# Side-chain replacements in a minibinder against a Fusarium HEAT repeat protein

How can a small binder cover a surface where nonpolar side chains lie among charged and polar ones? Burying leucines and aromatic rings is favorable, but burying a polar group costs it its water, so it needs a new partner. This largely helical site, on a HEAT repeat domain-containing protein from the Fusarium oxysporum species complex, poses that problem. Every structure and binding effect here is computed by a predictive model, and none is measured.

Target sequence: MSPENTDPLAGLDSIDWSQLSHAYSPANDVPHLLKNLQSADPKVYKTAFDKCWPNIYHHGSRYSASVEAVPFLYALLDSPGTNDRESLLYLIVSLAIGHPDWAVPNGIDIQEWEKHLAGMDPEDRDYAMKELKAYETVERGLSSLLRCLNEDSASMRANATHALAFFQRQSAASRVDLLDRLS

Starting binder: MFFFFFSEDERKKIFKILLKDYKELREELKENKGKNSEMKKEVLKRLKHAIIFFAIEFGLADLFDKFMNNE

Predicted starting complex, target first:
Amino acid sequence: MSPENTDPLAGLDSIDWSQLSHAYSPANDVPHLLKNLQSADPKVYKTAFDKCWPNIYHHGSRYSASVEAVPFLYALLDSPGTNDRESLLYLIVSLAIGHPDWAVPNGIDIQEWEKHLAGMDPEDRDYAMKELKAYETVERGLSSLLRCLNEDSASMRANATHALAFFQRQSAASRVDLLDRLS
Amino acid sequence: MFFFFFSEDERKKIFKILLKDYKELREELKENKGKNSEMKKEVLKRLKHAIIFFAIEFGLADLFDKFMNNE
């Protein structure tokens, strides 16, 4: 057993992934995919990422496994050993944004969204709640996104800056760090 | 709203960050060499849509033109 204090995926196995779903099935495969994203071997990493992406972000749809995966994706993003931080950040931000049809350039209008939920039947509401939950869970990792503003990679900076435009509830908290980038 | 709580000067500074990030990623993509090029094209597209939205919403079209034309 790896020591938990050096493992960005500590707590992964305490979640019953069989009770969660992704685009194709119950999410039993997700823990294995996340573990393989720690690999130093680019082939192992790419295979895991190419499988993980469509499972938890399928044409903009998000699922209960998507929501539970976000904290581990952030832990991987923040890990010094991670193979491809650009692809991880892109996945994390995509999980907040979703399909463009209901997302707006400055984020989700929570009040309007809550009105739509109130009018939905229970099955549709449950689906919509998972997408809102994914957005909120990505938003809770704001400190990781703010650190990406200072990365050498243009892709990392662009993706992080764009994501911060979507987090209207947290925009005041991010303002100082974003403005400091110009200094 | 991300920009609605900021002063006019702060909005301009943030908008310039968006423009700088857009231009730098676009320049990187001209080389067509880095890994994840398709992902980066999508990031560029998303950022462009946000920039256009904020230029319209906050009346920053002149700043957009000056920044993009002042290479």
């Amino acid at each position: 057993m790896s020591p938990e204090n050096t493992d960005p995926l500590a707590g992964l196995d305490s979640i019953d992934w069989s009770q969660l779903s992704h685009a194709y099935s119950p999410a039993n495969d997700v823990p294995h995919l996340l573990k393989n994203l720690q690999s130093a071997d680019p082939k192992v990493y790419k295979t895991a990422f190419d499988k993980c992406w469509p499972n938890i972000y399928h044409h903009g749809s998000r699922y209960s496994a998507s929501v539970e995966a976000v904290p581990f994706l952030y832990a991987l993003l923040d890990s010094p050993g991670t193979n491809d931080r650009e692809s991880l950040l892109y996945l994390i931000v995509s999980l907040a944004i979703g399909h463009p049809d209901w997302a707006v350039p400055n984020g989700i209008d929570i009040q309007e969204w809550e009105k739509h939920l109130a009018g939905m039947d229970p099955e549709d509401r449950d689906y919509a709640m998972k997408e809102l939950k994914a957005y909120e869970t990505v938003e809770r990792g704001l400190s990781s996104l703010l650190r990406c503003l200072n990365e050498d990679s243009a892709s990392m900076r662009a993706n992080a800056t764009h994501a911060l435009a979507f987090f209207q509830r947290q925009s005041a908290a991010s303002r100082v760090d974003l403005l400091d980038r110009l200094s | 709203m991300f920009f609605f709580f900021f002063s006019e000067d702060e909005r301009k500074k943030i908008f310039k960050i968006l423009l700088k990030d857009y231009k730098e990623l676009r320049e990187e993509l001209k080389e067509n060499k880095g890994k994840n090029s398709e992902m980066k094209k999508e990031v560029l597209k998303r950022l462009k849509h946000a920039i256009i939205f904020f230029a319209i919403e906050f009346g920053l079209a002149d700043l957009f033109d000056k920044f993009m034309n002042n290479e």

The 71-residue binder meets the target with an N-terminal loop, helices 1 and 2, and their connecting loop. Each mutant is compared with the parent sequence, meaning the best design so far.

## E10L/I14V/E42K/F54Y

Q: Binder E10 forms a salt bridge with target R175, and E42 rests against target Y90. I14 grazes target L178 and L179, and F54 grazes target N106. What follows from replacing all four?

A: Predicted binding is far weaker, and the model cannot place the mutant reliably. Losing the salt bridge and reversing the charge at position 42 are both plausible causes.

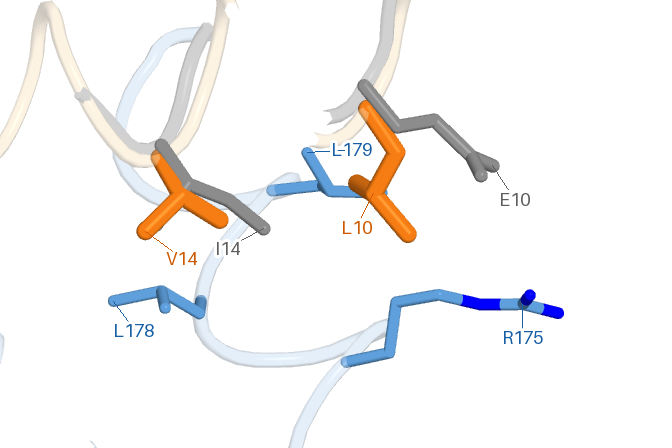
E10L and I14V overlaid on the parent pose near target R175, L178 and L179, with old side chains gray, new ones orange and target residues blue. Dashes in these pictures mark polar contacts in a single prediction; the text counts only contacts that most of the models share.

## F2I/K40R/R46K

Q: Binder F2 brushes target Q168, and K40 pairs with target E86. R46 lies against target Y90 and H162 and hydrogen-bonds to S94. How do these charge-preserving replacements fare?

A: The mutant is far inferior by the score and has no dependable binding geometry. Lysine lacks arginine's flat, multi-donor guanidinium group, which may matter at position 46, though that replacement is not isolated.

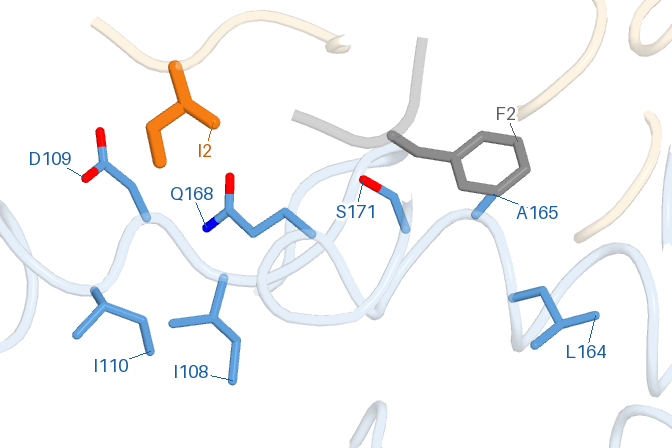
F2I overlaid on the parent pose near target L164, A165, Q168 and S171.

## E24I/R46Q/F53Y

Q: Binder E24 forms a salt bridge with target R157, R46 reaches target Y90, S94 and H162, and F53 covers target P105 and N106. What do two lost charges and an added hydroxyl do?

A: They are expected to reduce affinity. The binder shifts: I24 settles against target A154, while Q46 and Y53 make only glancing contacts. Binder D21 also loses its bonds to target T161 and R181, so the cost probably spreads across both helices.

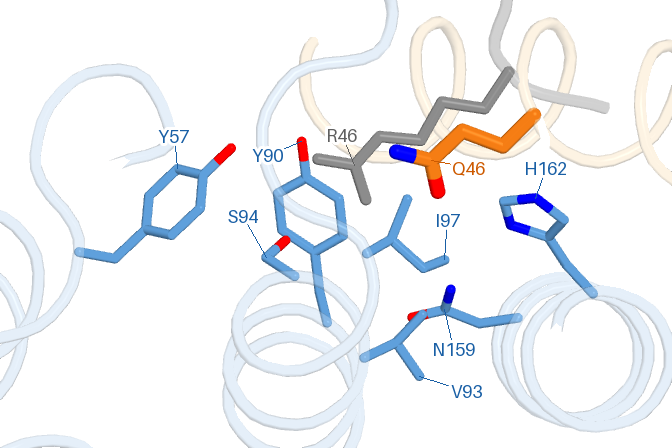
R46Q beside target Y90, S94 and H162.

## E28M/E42L/F53I

Q: Binder E28 skims target A154, E42 leans on target Y90, and F53 sits over target P105 and N106. Do aliphatic side chains suit these positions?

A: This combination is expected to reduce affinity sharply, leaving no trustworthy pose. A branched isoleucine may fit the proline poorly, or Y90 may favor a polar neighbor, but the causes cannot be separated.

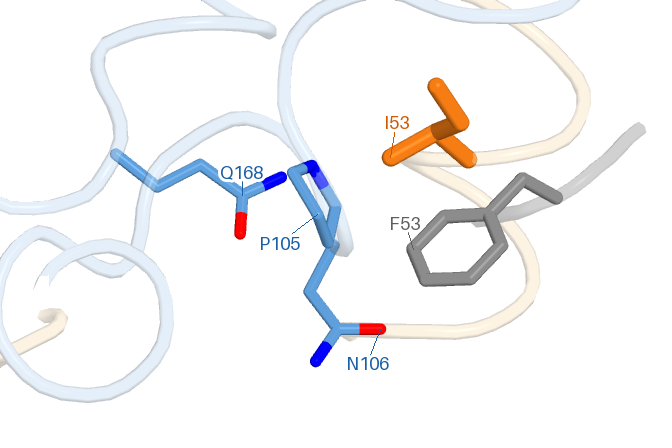
F53I near target P105, N106 and Q168.

## F5Y/E28A/R46Q/L47F

Q: Binder F5 lightly touches target S171 and R175, and E28 skims target A154. R46 bonds to target S94, while L47 fits against target A158 and H162. What is the net effect?

A: Predicted binding is about unchanged. Y5 gains packing on target S171 and A172 and a backbone hydrogen bond to R175, while A28 loses contact. Q46 retains only target H162, and F47 only A158. Gains may offset losses, and arginine at position 46 is evidently not indispensable.

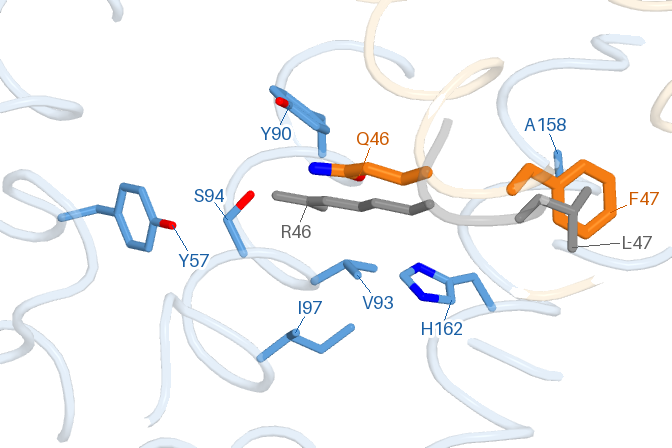
R46Q and L47F near target Y90, S94, A158 and H162.

## E24L/K40L/R46H

Q: Binder E24 and K40 form salt bridges with target R157 and E86, respectively, and R46 extends along target Y90 to S94. What happens when all three give up their charges?

A: By the score, the mutant is greatly inferior, and its placement is uncertain. Leucine cannot pair with either target charge, and histidine has less reach than arginine, so several polar links probably disappear together.

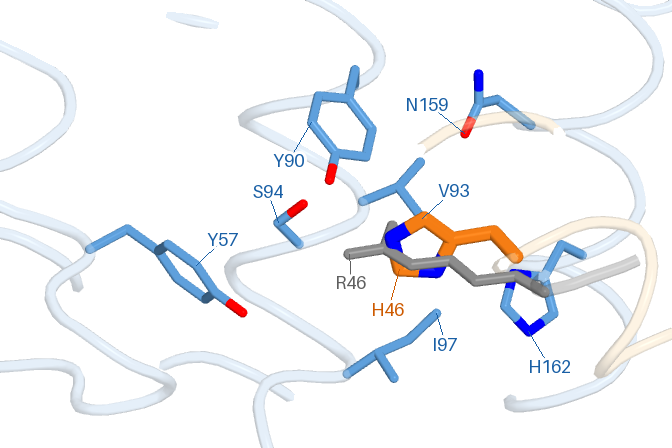
R46H near target Y90, S94 and H162.

## D21N

Q: Binder D21 nestles against target R157 and A158, hydrogen-bonds to T161 and forms a salt bridge with R181. What does exchanging its carboxylate for an amide do?

A: The replacement is expected to enhance affinity, and it enters the parent sequence. N21 keeps the packing and the T161 bond, and binder L25 now reaches target A158. The R181 salt bridge is lost, as is binder E10's bridge to target R175 in this structure. A neutral amide is probably cheaper to bury here than a charge.

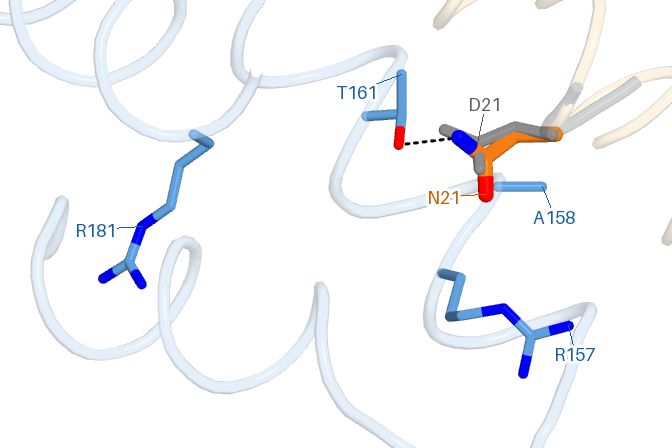
D21N among target R157, A158, T161 and R181.

## E28V/K40V/V43E

Q: Binder E28 now bonds to the backbone of target A154 and lies near the like-charged E86, which pairs with binder K40. V43 tucks against target Y90, A158 and N159. How does this redistribution of charge fare?

A: Predicted binding is much weaker, with no reliable arrangement of the chains. Burying a carboxylate at position 43 is a likely cost, perhaps compounded by leaving target E86 without its lysine.

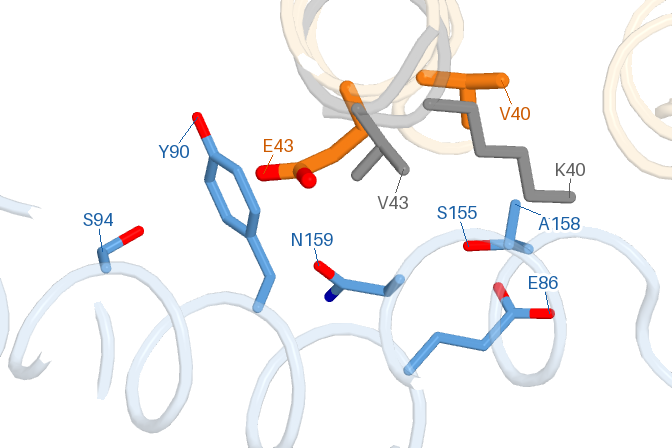
V43E and K40V overlaid on the parent pose near target E86, Y90, A158 and N159.

## F2L/L18Y/S37L

Q: Binder F2 brushes target Q168, L18 rests on target T161 and A165, and S37 has no lasting target contact. What comes of these replacements?

A: The mutant is superior by the score and becomes the parent sequence. L2 lies along target R169 to A172, Y18 keeps leucine's contacts, and L37 stays off the interface. A closer fit of the N-terminal loop may contribute, although no replacement can be credited alone.

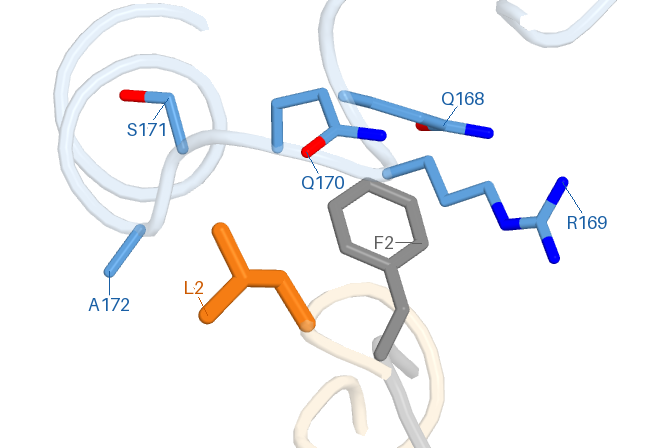
F2L beside target Q168 through A172, with the old binder overlaid on the new pose.

## E31K

Q: Binder E31 makes no persistent contact with the target. Does reversing its charge matter?

A: Expected affinity stays about level, and the parent sequence is retained. K31 also stays clear of the target, which probably explains the indifference.

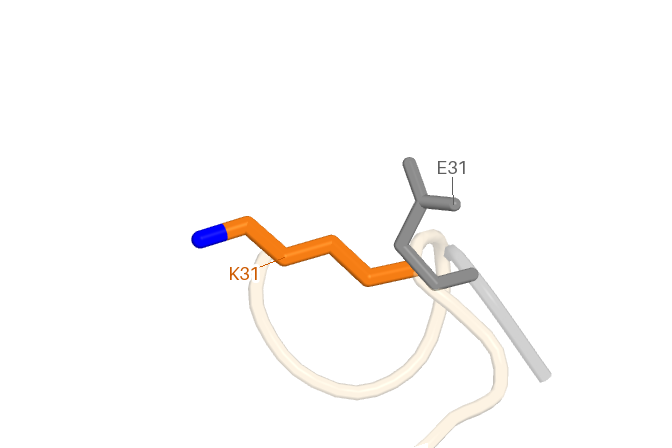
E31K, with no target residue close enough to draw.

## S7N/E24D/I56Q

Q: Binder S7 and I56 lie off the interface, while E24 pairs with target R157. What does shortening the acid do alongside the other two replacements?

A: The mutant is comparable by the score and is not carried forward. D24 maintains the salt bridge, and N7 and Q56 find no steady partners. The charge at position 24 seems to matter more than its reach.

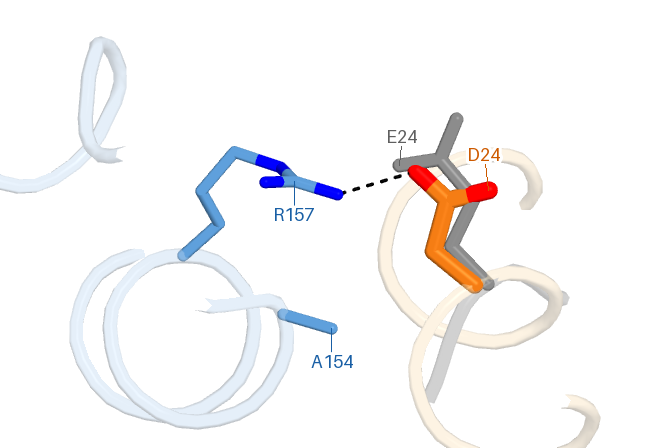
E24D near target A154 and R157.

## E10K/K13L/R46Y

Q: Binder E10 again pairs with target R175, and K13 lies against target L182. R46 contacts target Y90, I97 and H162 and bonds to S94. What do a charge reversal and two less polar side chains bring?

A: A large reduction in affinity is expected, and no credible pose emerges. K10 would face a like charge in target R175, and a rigid tyrosine may not follow arginine's path.

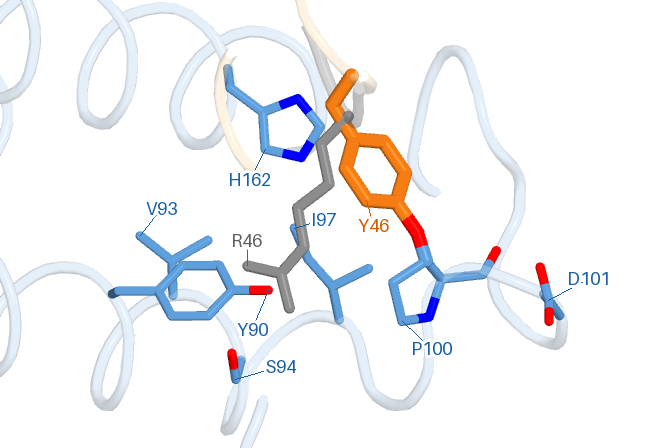
R46Y near target Y90, S94, I97 and H162.

## F4D/F5D/I17F/A50T

Q: Binder F4 has no steady target contact, and F5 bonds through the backbone to target R175. I17 touches target L182, and A50 only approaches target P105, H162 and A165. How does this set perform?

A: Predicted binding is stronger, and all four replacements are kept. F17 spans target L149, T161 and L182, and T50 hydrogen-bonds to target H162. D5 preserves the backbone bond and touches target A172, while D4 remains free. Fuller packing and the new hydrogen bond may share the benefit.

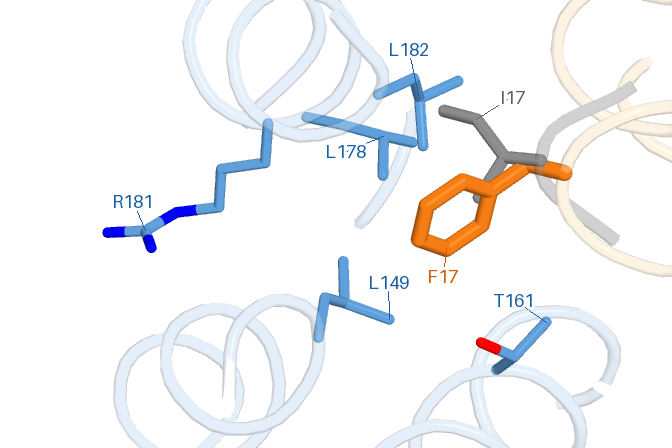
I17F among target L149, T161, L178 and L182.

## F6M/K40R/V43I

Q: Binder F6 covers target S171, A172, R175, L178 and L179. K40 pairs with target E86, and V43 meets target Y90, A158 and N159. What do chemically similar side chains do here?

A: Little changes in predicted binding, so the parent sequence stands. R40 and I43 reproduce the old contacts. M6 keeps only target R175, perhaps offset by binder Y18's new hydrogen bond to target Q168. Arginine's tolerance here suggests that the trouble with F2I/K40R/R46K lay elsewhere.

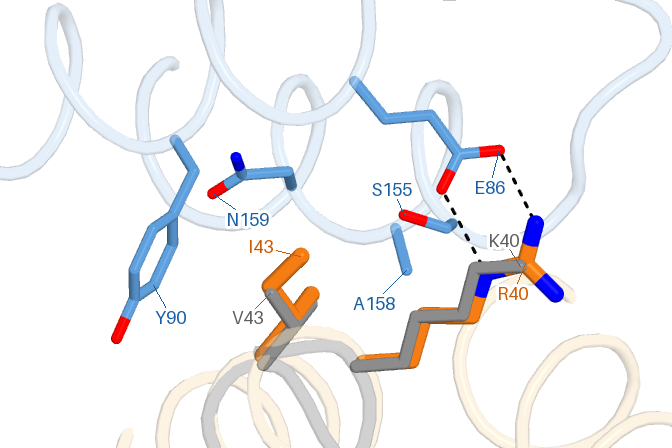
V43I and K40R near target E86, Y90, A158 and N159.

## L2I/F3Y/F53M

Q: Binder L2 now contacts target P105 and N106, F3 lies on target L164, A165 and Q168, and F53 rests on P105. How does the interface respond?

A: The score barely distinguishes this mutant from the parent sequence, which stays. I2 retains target N106, Y3 loosens, and M53 still covers target P105. The loop appears adaptable, and position 53 does not seem to require a ring.

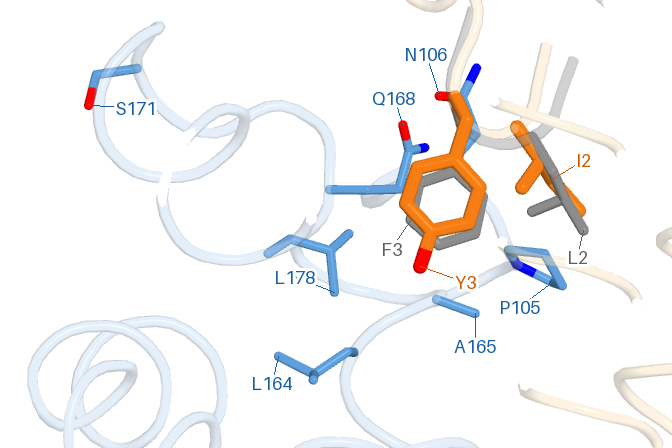
F3Y and L2I near target P105, N106, L164, A165 and Q168.

## E8K/E57R/E71L

Q: Binder E8, E57 and E71 all lack steady target contacts. What does replacing these acids do?

A: Predicted binding is stronger, and the mutant becomes the parent sequence. R57 just grazes target N106, while K8 and L71 stay away. The N-terminal loop rearranges, bringing binder M1 onto target A165 and L2 onto target L164 and F167. The replaced residues' own contacts do not explain the gain, though less negative charge might suit this overall acidic target.

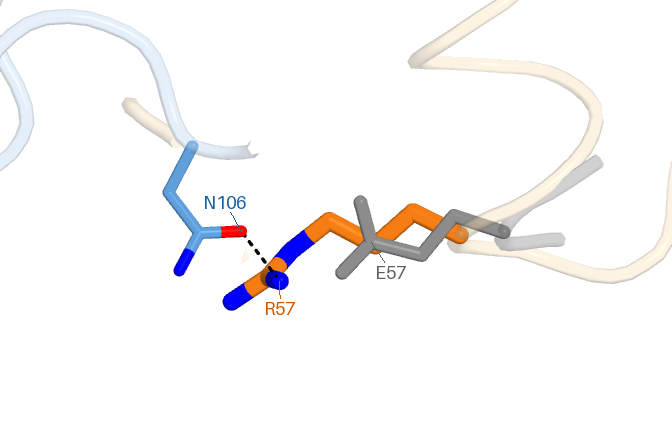
E57R beside target N106.

## The resulting design

The best design overall carries F2L/F4D/F5D/E8K/I17F/L18Y/D21N/S37L/A50T/E57R/E71L. It is far superior to the starting binder by the score, and its interface is predicted with confidence.

Final binder: MLFDDFSKDERKKIFKFYLKNYKELREELKENKGKNLEMKKEVLKRLKHTIIFFAIRFGLADLFDKFMNNL

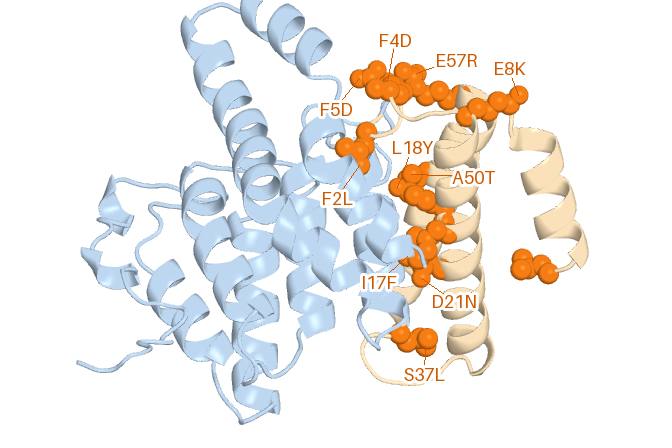
The final complex, with the target pale blue, the binder pale orange and side chains that differ from the start as orange spheres.

## What this target wants from a binder

The predictions favor nonpolar binder side chains at positions 2, 3, 6, 14 and 17, covering target L149, L164, A165, F167, L178, L179 and L182. Binder L25 and L47 flank target A158, valine or isoleucine suits position 43 against target Y90, and phenylalanine or methionine suits position 53 on target P105.

Among polar contacts, they favor a neutral amide at binder position 21, bonding to target R157 and T161, which is the only gain traced to a single replacement. The best design also bonds binder Y18 to the target backbone, N36 to target D84 and E86, T50 to H162, and R46 to S94. Acids at binder positions 10 and 24 complement target R175 and R157, and lysine or arginine at 40 complements target E86.

The predictions disfavor combinations that remove these charge pairs, put an acid at binder position 43, replace E42 with lysine or leucine, or replace R46 with lysine, histidine or tyrosine. Because those replacements all came in groups, each warning remains an inference.